Q: The target is a DUF1330 domain-containing protein from Bacteroidota: MNPYLLTYVNAPSPVSPHLAGKKMMENYSILLLLDAQPDWLAKSRPERADFYHSYLQPLFHQYASTCRIRLFDSEFFHARISDFILIETSNLADYQDLIEQLRDTAFYSVPYFAVRDIIVAKENAFLEYNARQGIA

The starting binder is a nanobody: QVQLVESGGGLVQPRGSLRLSCAASGFTFSRAIISWYRQAPGKEREMVSTILIRTGSANYSDSVKGRFTISRDNAKNTVYLHMNSLKPEDTAVYYCNASNRDGDPWGQGTQVTVSS

The predicted pose of the binder on its target:
């Protein structure tokens, strides 16, 4: 993964104090498993930074109040997945909007990255279920 | 054909104002992300401002924040860069760039010269 990409996305998503402790916080963890494609790998560092700064960073920033977005370099640890994006959100509508806009960029359409899989999970959903059923 | 055409550049005095236009065609404007870049002679190209057309959300580099405003006109498929309080350091060729399903097209650029 391009170190510039990590640098530009690494700002923490704000967690509003009025939402702290509510079930909407951190309800979904979404992994986008990415495979960097030849057109991306052929770009110079400045060209990758231009793309990120012009298109990915503003898009991610637009949703930063509801979607915490972190990018990870995994090419040293996985034979096929070069990168992944972790999105933490309680607002699936905003997640859907984010993905729809991402699909309209060269990130997806050239493509620069192939989305190999999407994993959607709820952190500790077992505990939430137990609480609803009165089980400790 | 995907096309971006910049216009509105020219010679302007310090502390003056100028409006640049980026007219887009050949792609779905309402879903695009459009940016202004600039390049001064002997320098690397730098990002100036970006706008997500779908939402109107805008971002600015620190060097222009407070002085420049990016806006859109969906009816004309056009993005504007309103430049105020211009400085000699703003002298550059200004380019617009878009990201869409077909790639990252660039315009040909428009020259802005702020006399010193």
């Amino acid at each position: 993964m391009n170190p510039y990409l990590l640098t530009y996305v690494n700002a923490p998503s704000p967690v509003s104090p009025h939402l702290a402790g509510k079930k909407m916080m951190e309800n979904y963890s979404i992994l986008l498993l990415l495979d960097a494609q030849p057109d991306w790998l052929a770009k110079s560092r400045p060209e990758r930074a231009d793309f990120y700064h012009s298109y990915l960073q503003p898009l991610f920033h637009q949703y930063a109040s509801t979607c915490r977005i972190r990018l990870f370099d995994s090419e040293f640890f996985h034979a096929r997945i070069s990168d992944f994006i972790l999105i933490e959100t309680s607002n699936l509508a905003d997640y859907q909007d984010l993905i729809e806009q991402l699909r309209d960029t060269a990130f997806y359409s050239v493509p620069y990255f192939a989305v190999r899989d999407i994993i959607v999970a709820k952190e500790n959903a077992f505990l939430e279920y137990n609480a609803r059923q009165g089980i400790a | 054909q995907v096309q971006l055409v910049e216009s509105g550049g020219g010679l302007v005095q310090p502390r003056g104002s100028l409006r640049l236009s980026c007219a887009a065609s050949g792609f779905t404007f309402s879903r695009a992300i459009i940016s202004w870049y600039r390049q001064a002679p002997g320098k690397e190209r730098e990002m100036v401002s970006t706008i997500l057309i779908r939402t109107g959300s805008a971002n600015y580099s620190d060097s222009v924040k407070g002085r420049f405003t990016i806006s859109r006109d969906n009816a004309k498929n056009t993005v504007y860069l309103h430049m105020n309080s211009l400085k000699p350091e703003d002298t550059a060729v200004y380019y617009c760039n878009a990201s869409n399903r077909d790639g990252d097209p660039w315009g040909q650029g428009t020259q802005v010269t702020v006399s010193s």

Where is the site?

A: It is mostly helical, covering target residues between Asp50 and Tyr63 and between Asp97 and Tyr112. All structures and binding changes here are computed predictions, not experimental observations. Numbering is sequential along each chain, with no antibody scheme.

Q: The first trial is G103Y, in the binder's CDR3 loop. How does it compare with the start?

A: The start has no reliable pose, so Gly103 has no assignable contacts. The variant is predicted to bind worse and is dropped. It has no reliable pose either, which leaves the loss unexplained.

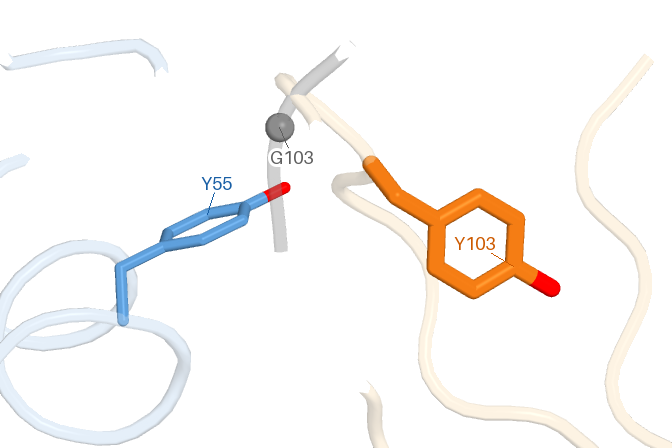
G103Y is shown near target Tyr55, with the old side chain gray, the new one orange and target residues blue. Throughout, dashed lines are the polar contacts of just the one model drawn; a bond that most other predictions lack is treated as absent in the text.

Q: Can S57H+D102M, changing CDR2 and CDR3 residues with no assigned contacts, out-bind the start?

A: Yes, it is predicted to, and it becomes the best design so far. A pose emerges, with binder His57 grazing target Pro58 and His61, and binder Met102 lightly touching target Lys43, Asp50, Phe51, Tyr55, Ala106 and Tyr112. Methionine may suit this partly aromatic patch better than a negative charge near Asp50, but neither edit is tested alone.

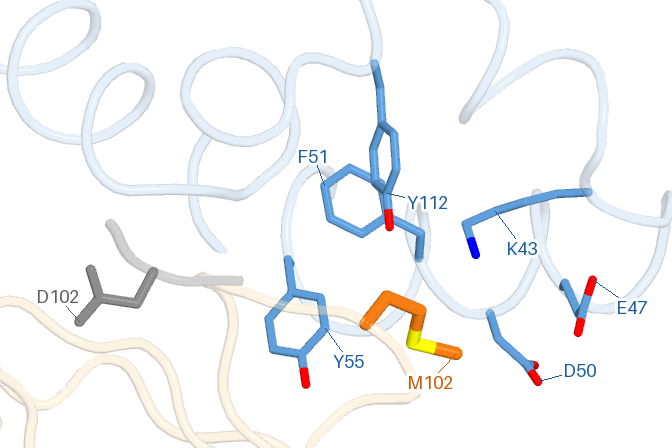
D102M is shown with target Lys43, Glu47, Asp50, Phe51, Tyr55 and Tyr112.

Q: S99L+M102P replaces that methionine and CDR3's Ser99, which rests against target Tyr55 and Thr105 and hydrogen-bonds to Ala106, backbone to backbone. Is it correct that this outperforms the best design so far?

A: No, predicted binding is far worse, with no dependable pose. Leucine may crowd the contact, or proline may distort the loop; this trial cannot separate them.

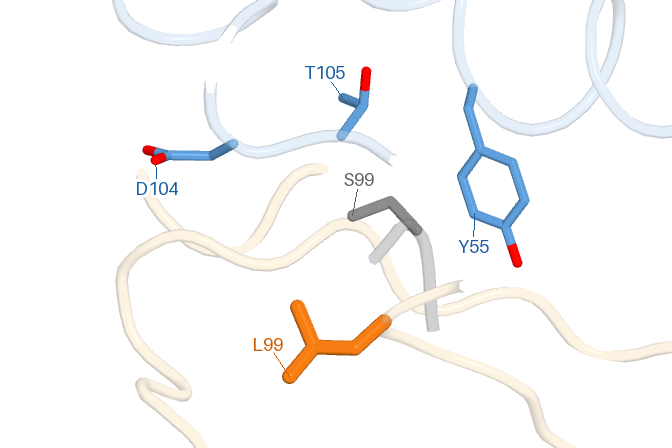
S99L is overlaid on the earlier pose with target Tyr55, Asp104 and Thr105.

Q: CDR3's Ala98 only brushes target Tyr55. Is A98F expected to increase affinity?

A: No, a large decrease is expected. The binder can no longer be placed with confidence, and the contacts do not reveal why.

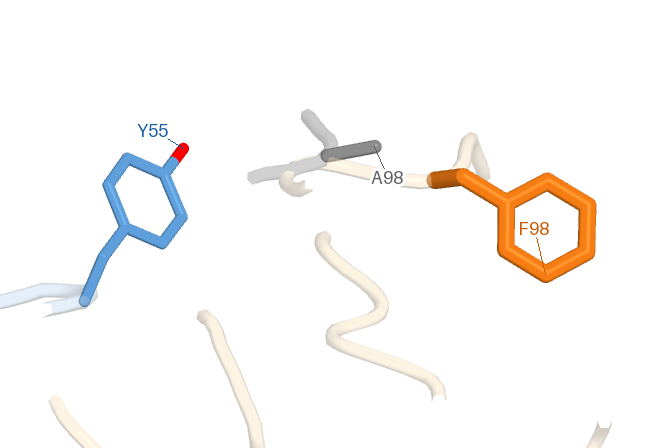
A98F is shown beside target Tyr55.

Q: CDR1's Arg31 lies against target Asp104 and forms a salt bridge with it. Does R31I disrupt association?

A: Yes, severely in the prediction, and the pose becomes uncertain. Isoleucine cannot pair with the aspartate's negative charge, which probably accounts for the loss.

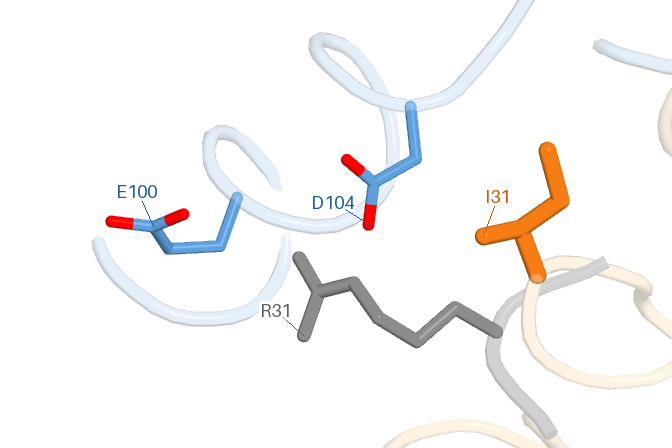
R31I is shown with target Glu100 and Asp104.

Q: Ile33, also in CDR1, sits against target Tyr55. How does I33F compare with the best design so far?

A: It probably underperforms by a wide margin, and no clear pose is found. Both side chains are hydrophobic, so the ring's size or shape is the likely problem.

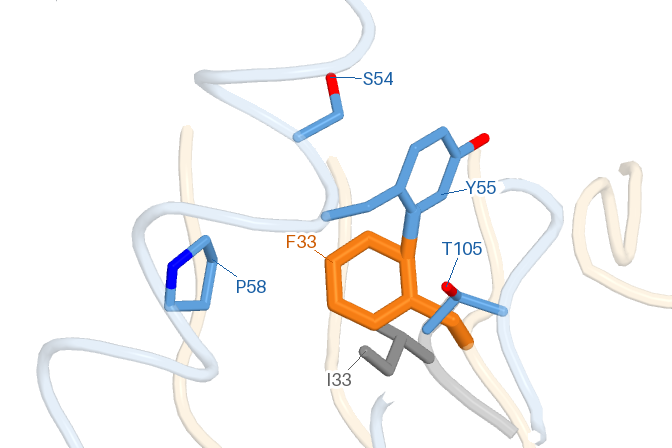
I33F is shown with target Ser54, Tyr55, Pro58 and Thr105.

Q: A98G+S99I changes two binder residues touching target Tyr55, with Ser99 also meeting target Thr105 and Ala106. Can it out-bind the best design so far?

A: No, it is predicted to fall short, without a settled pose. Glycine may loosen the loop, and branched isoleucine may hinder the backbone pairing, but their effects are not separated.

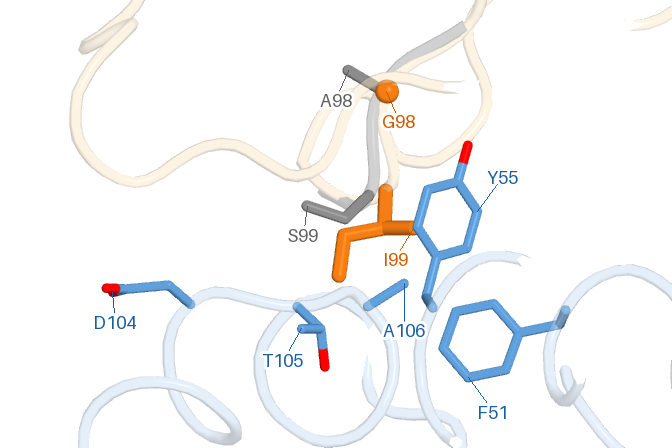
A98G+S99I is overlaid on the earlier pose with target Phe51, Tyr55, Asp104, Thr105 and Ala106.

Q: CDR2's Asn59 contacts target Pro58. Is it correct that N59W outperforms the best design so far?

A: Correct; predicted binding is far better, and the edit is carried forward. Trp59 spreads across target Gln57, Pro58 and His61. Binder Ser35 gains a hydrogen bond to the backbone of target Ser54, and binder Tyr37 gains one to target Tyr55. The broad indole ring probably covers more of the helical surface and helps seat the neighbouring residues.

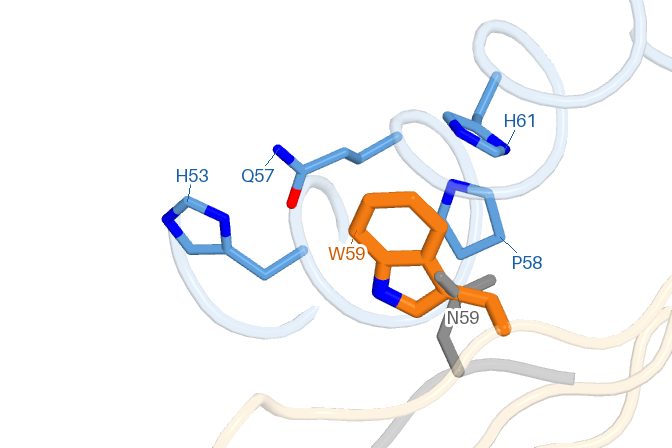
N59W is shown with target His53, Gln57, Pro58 and His61.

Q: Binder Arg31 still pairs with target Asp104. Is R31E expected to raise affinity?

A: No, a steep fall is expected, with no trustworthy pose. Glutamate may repel the aspartate, but since neutral isoleucine also fares badly, losing arginine's salt bridge and packing is the likelier common cause.

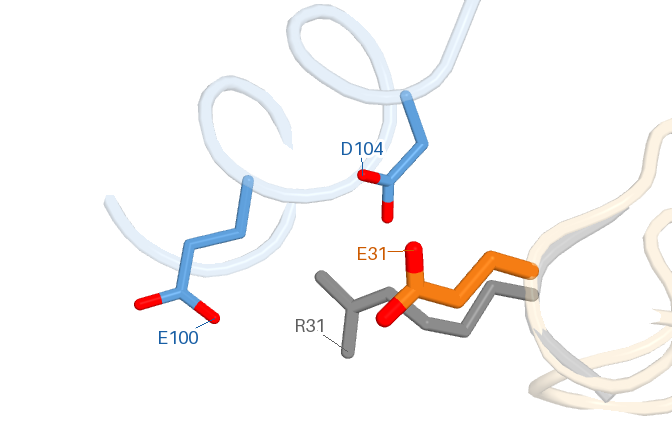
R31E is overlaid on the earlier pose with target Glu100 and Asp104.

Q: CDR2's Leu52 nestles against target Pro58, Leu59 and Gln62. Does L52G disrupt association?

A: Yes, modelled association weakens. The pose shifts, and the backbones of binder Gly52 and Arg31 hydrogen-bond to target Gln62 and Gln101, respectively. Binder Ile33 moves from target Tyr55 to Pro58 and Gln62, while binder Ser35 loses its hold on target Ser54 and Tyr55. Leucine's bulk seems to keep the surfaces aligned.

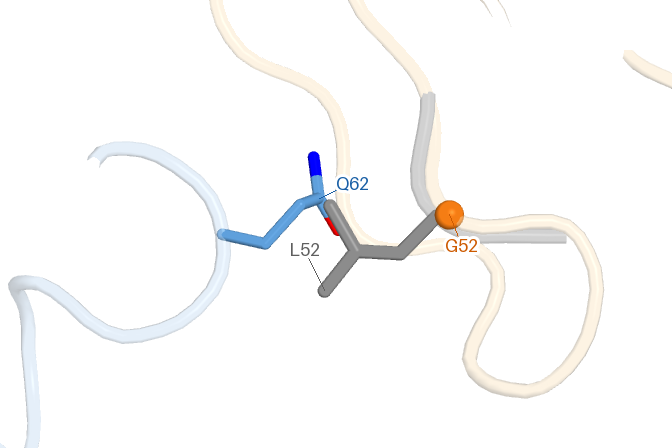
L52G is shown in the new pose with target Gln62.

Q: Binder Ser99 still meets target Tyr55, Thr105 and Ala106. How does S99L alone compare with the best design so far?

A: It is predicted to bind far worse, and its placement becomes unreliable. Leucine is therefore harmful without the proline edit. Together with the isoleucine variant, this suggests that the backbone pairing needs a small side chain.

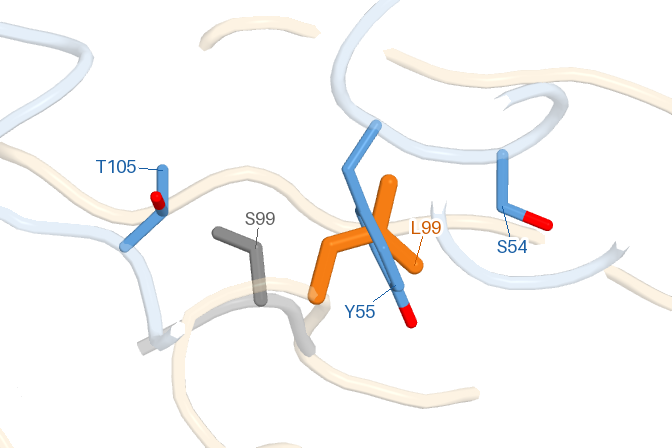
S99L is overlaid on the earlier pose with target Ser54, Tyr55 and Thr105.

Q: CDR1's Ser35 bonds to the backbone of target Ser54 and touches Tyr55. CDR2's Arg54 forms a salt bridge with target Asp97 and leans on Gln101. Can S35Y+R54Q out-bind the best design so far?

A: No, it falls far short in the prediction, with no convincing pose. Tyrosine may not fit, and glutamine gives up the positive charge; either or both could be responsible.

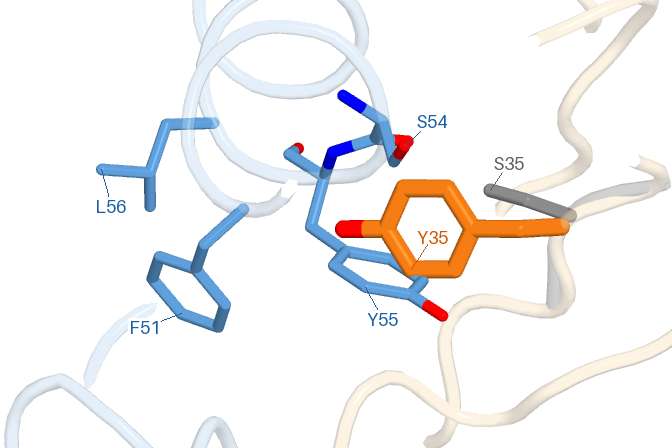
S35Y is overlaid on the earlier pose with target Phe51, Ser54, Tyr55 and Leu56.

Q: Binder Ala98 now hydrogen-bonds through its backbone to target Tyr55. Is it correct that A98Y outperforms the best design so far?

A: Correct; computed binding improves, and the edit is kept. Tyr98 retains that bond, and binder Asn100 gains one to target Ser109, perhaps through a small adjustment of CDR3. The contacts do not explain the contrast with A98F. Tyrosine's hydroxyl may matter, but so may binder Trp59, which the phenylalanine variant lacks.

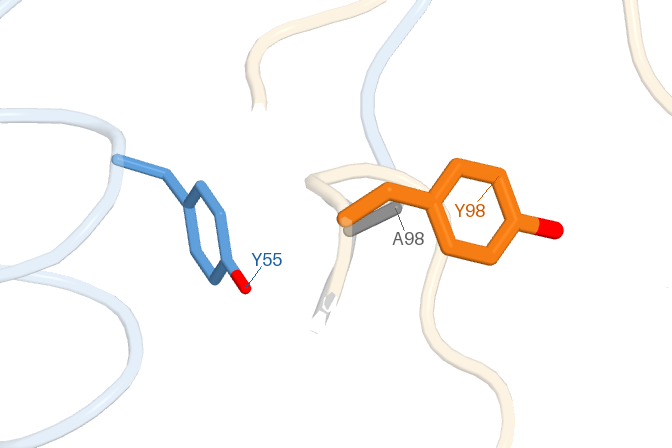
A98Y is shown beside target Tyr55.

Q: CDR3's Arg101 skims target Ala106, Val110 and Tyr112. Is R101K expected to increase affinity?

A: No, little change is expected, so arginine stays. Lys101 makes no consistent target contact. Binder Asn100 picks up packing against target Thr105, while binder Tyr37 loses its packing against target Ser54. Position 101 seems peripheral, although this swap leaves the need for its charge untested.

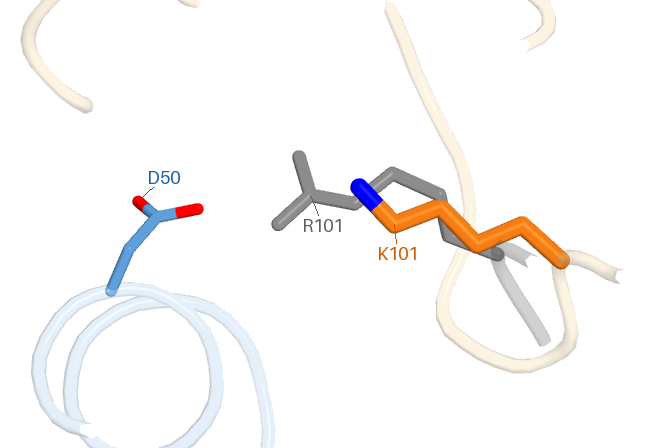
R101K is shown with target Asp50.

Q: Binder Trp59 covers target Gln57, Pro58 and His61. Does reverting it with W59N disrupt association?

A: Yes, predicted association is much weaker. Asn59 reaches only Pro58. Binder Ile33 also loses contact with target Leu59, and binder His57 loses a hydrogen bond to target His61. This supports the idea that the large ring steadies contacts beyond its own.

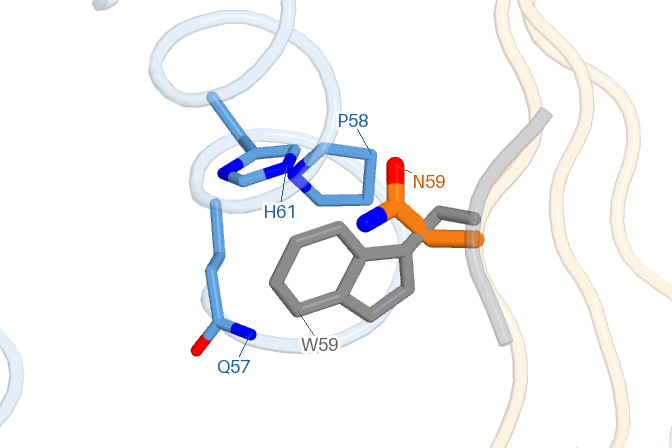
W59N is shown with target Gln57, Pro58 and His61.

Q: Binder Ser35 retains its contacts with target Ser54 and Tyr55. How does S35L compare with the best design so far?

A: It probably binds much worse, and no firm pose remains. Like tyrosine, leucine adds bulk and removes serine's short hydroxyl side chain, suggesting a tight spot that favors a small hydrogen-bond donor.

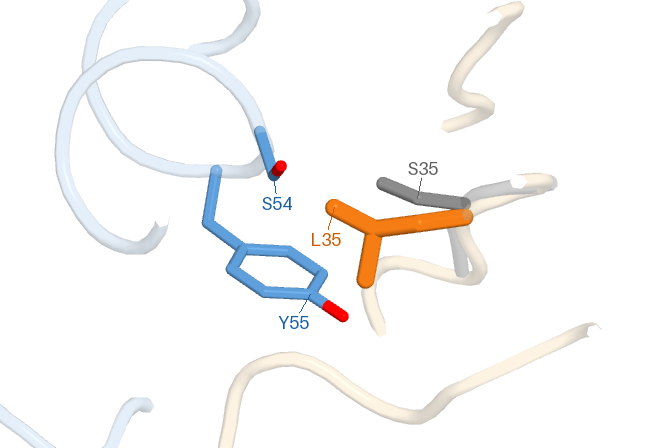
S35L is overlaid on the earlier pose with target Ser54 and Tyr55.

Q: CDR2's Thr55 presses against target Gln62 and hydrogen-bonds to it. Can T55N out-bind the best design so far?

A: No, it is predicted to fall short. Asn55 loses the bond and only grazes Gln62. Asparagine is also polar, but its geometry apparently suits this contact less well.

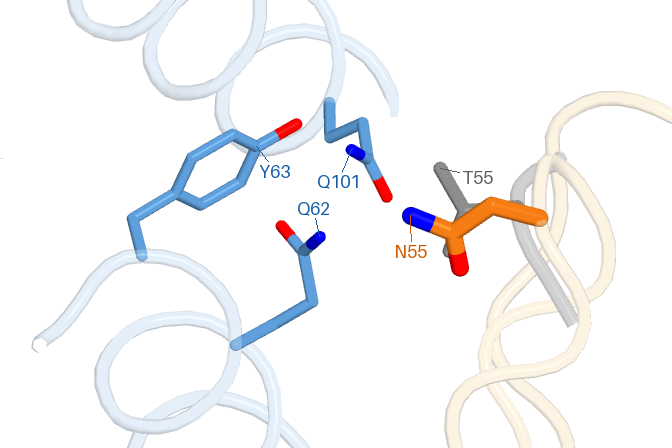
T55N is shown with target Gln62, Tyr63 and Gln101.

Q: Which design is best overall?

A: The one carrying S57H+N59W+A98Y+D102M, which has a confidently modelled interface and is predicted to bind far better than the start: QVQLVESGGGLVQPRGSLRLSCAASGFTFSRAIISWYRQAPGKEREMVSTILIRTGHAWYSDSVKGRFTISRDNAKNTVYLHMNSLKPEDTAVYYCNYSNRMGDPWGQGTQVTVSS

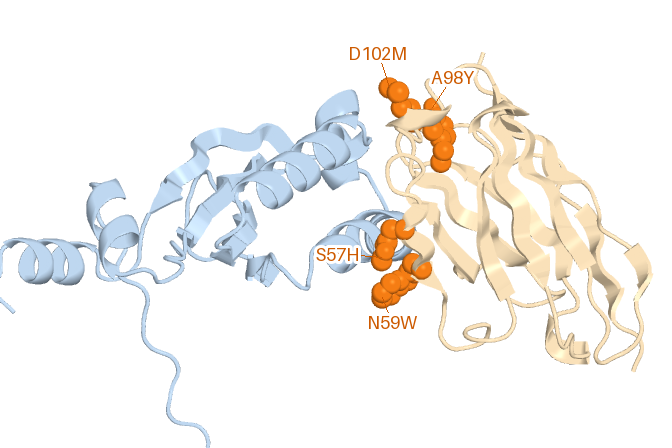
The whole final complex is shown with the target pale blue, the binder pale orange and side chains that differ from the start as orange spheres.

Q: What does this target want from a binder?

A: The predictions favor a broad aromatic ring at binder position 59, over target Gln57, Pro58 and His61, and aliphatic bulk at position 52. Around target Tyr55, they favor the binder's aliphatic Ile33 and small Ser35 and Ser99, with the serines hydrogen-bonding to the target's backbone. Binder Tyr98 helps in the presence of Trp59, and framework Tyr37 bonds to target Asp50, Ser54 and Tyr55.

They also favor positive binder Arg31 against target Asp104, and the hydroxyl-bearing Thr55 against target Gln62. Binder Arg54 pairs with target Asp97, though it is never edited alone. Binder His57 and Met102 help as a pair, with the histidine ending up bonded to target His61 and the methionine against target Val110.

The predictions argue against enlarging binder positions 33, 35 or 99, shrinking 52 or 59, removing the positive charge at 31, or assuming that another polar side chain can stand in for threonine at 55.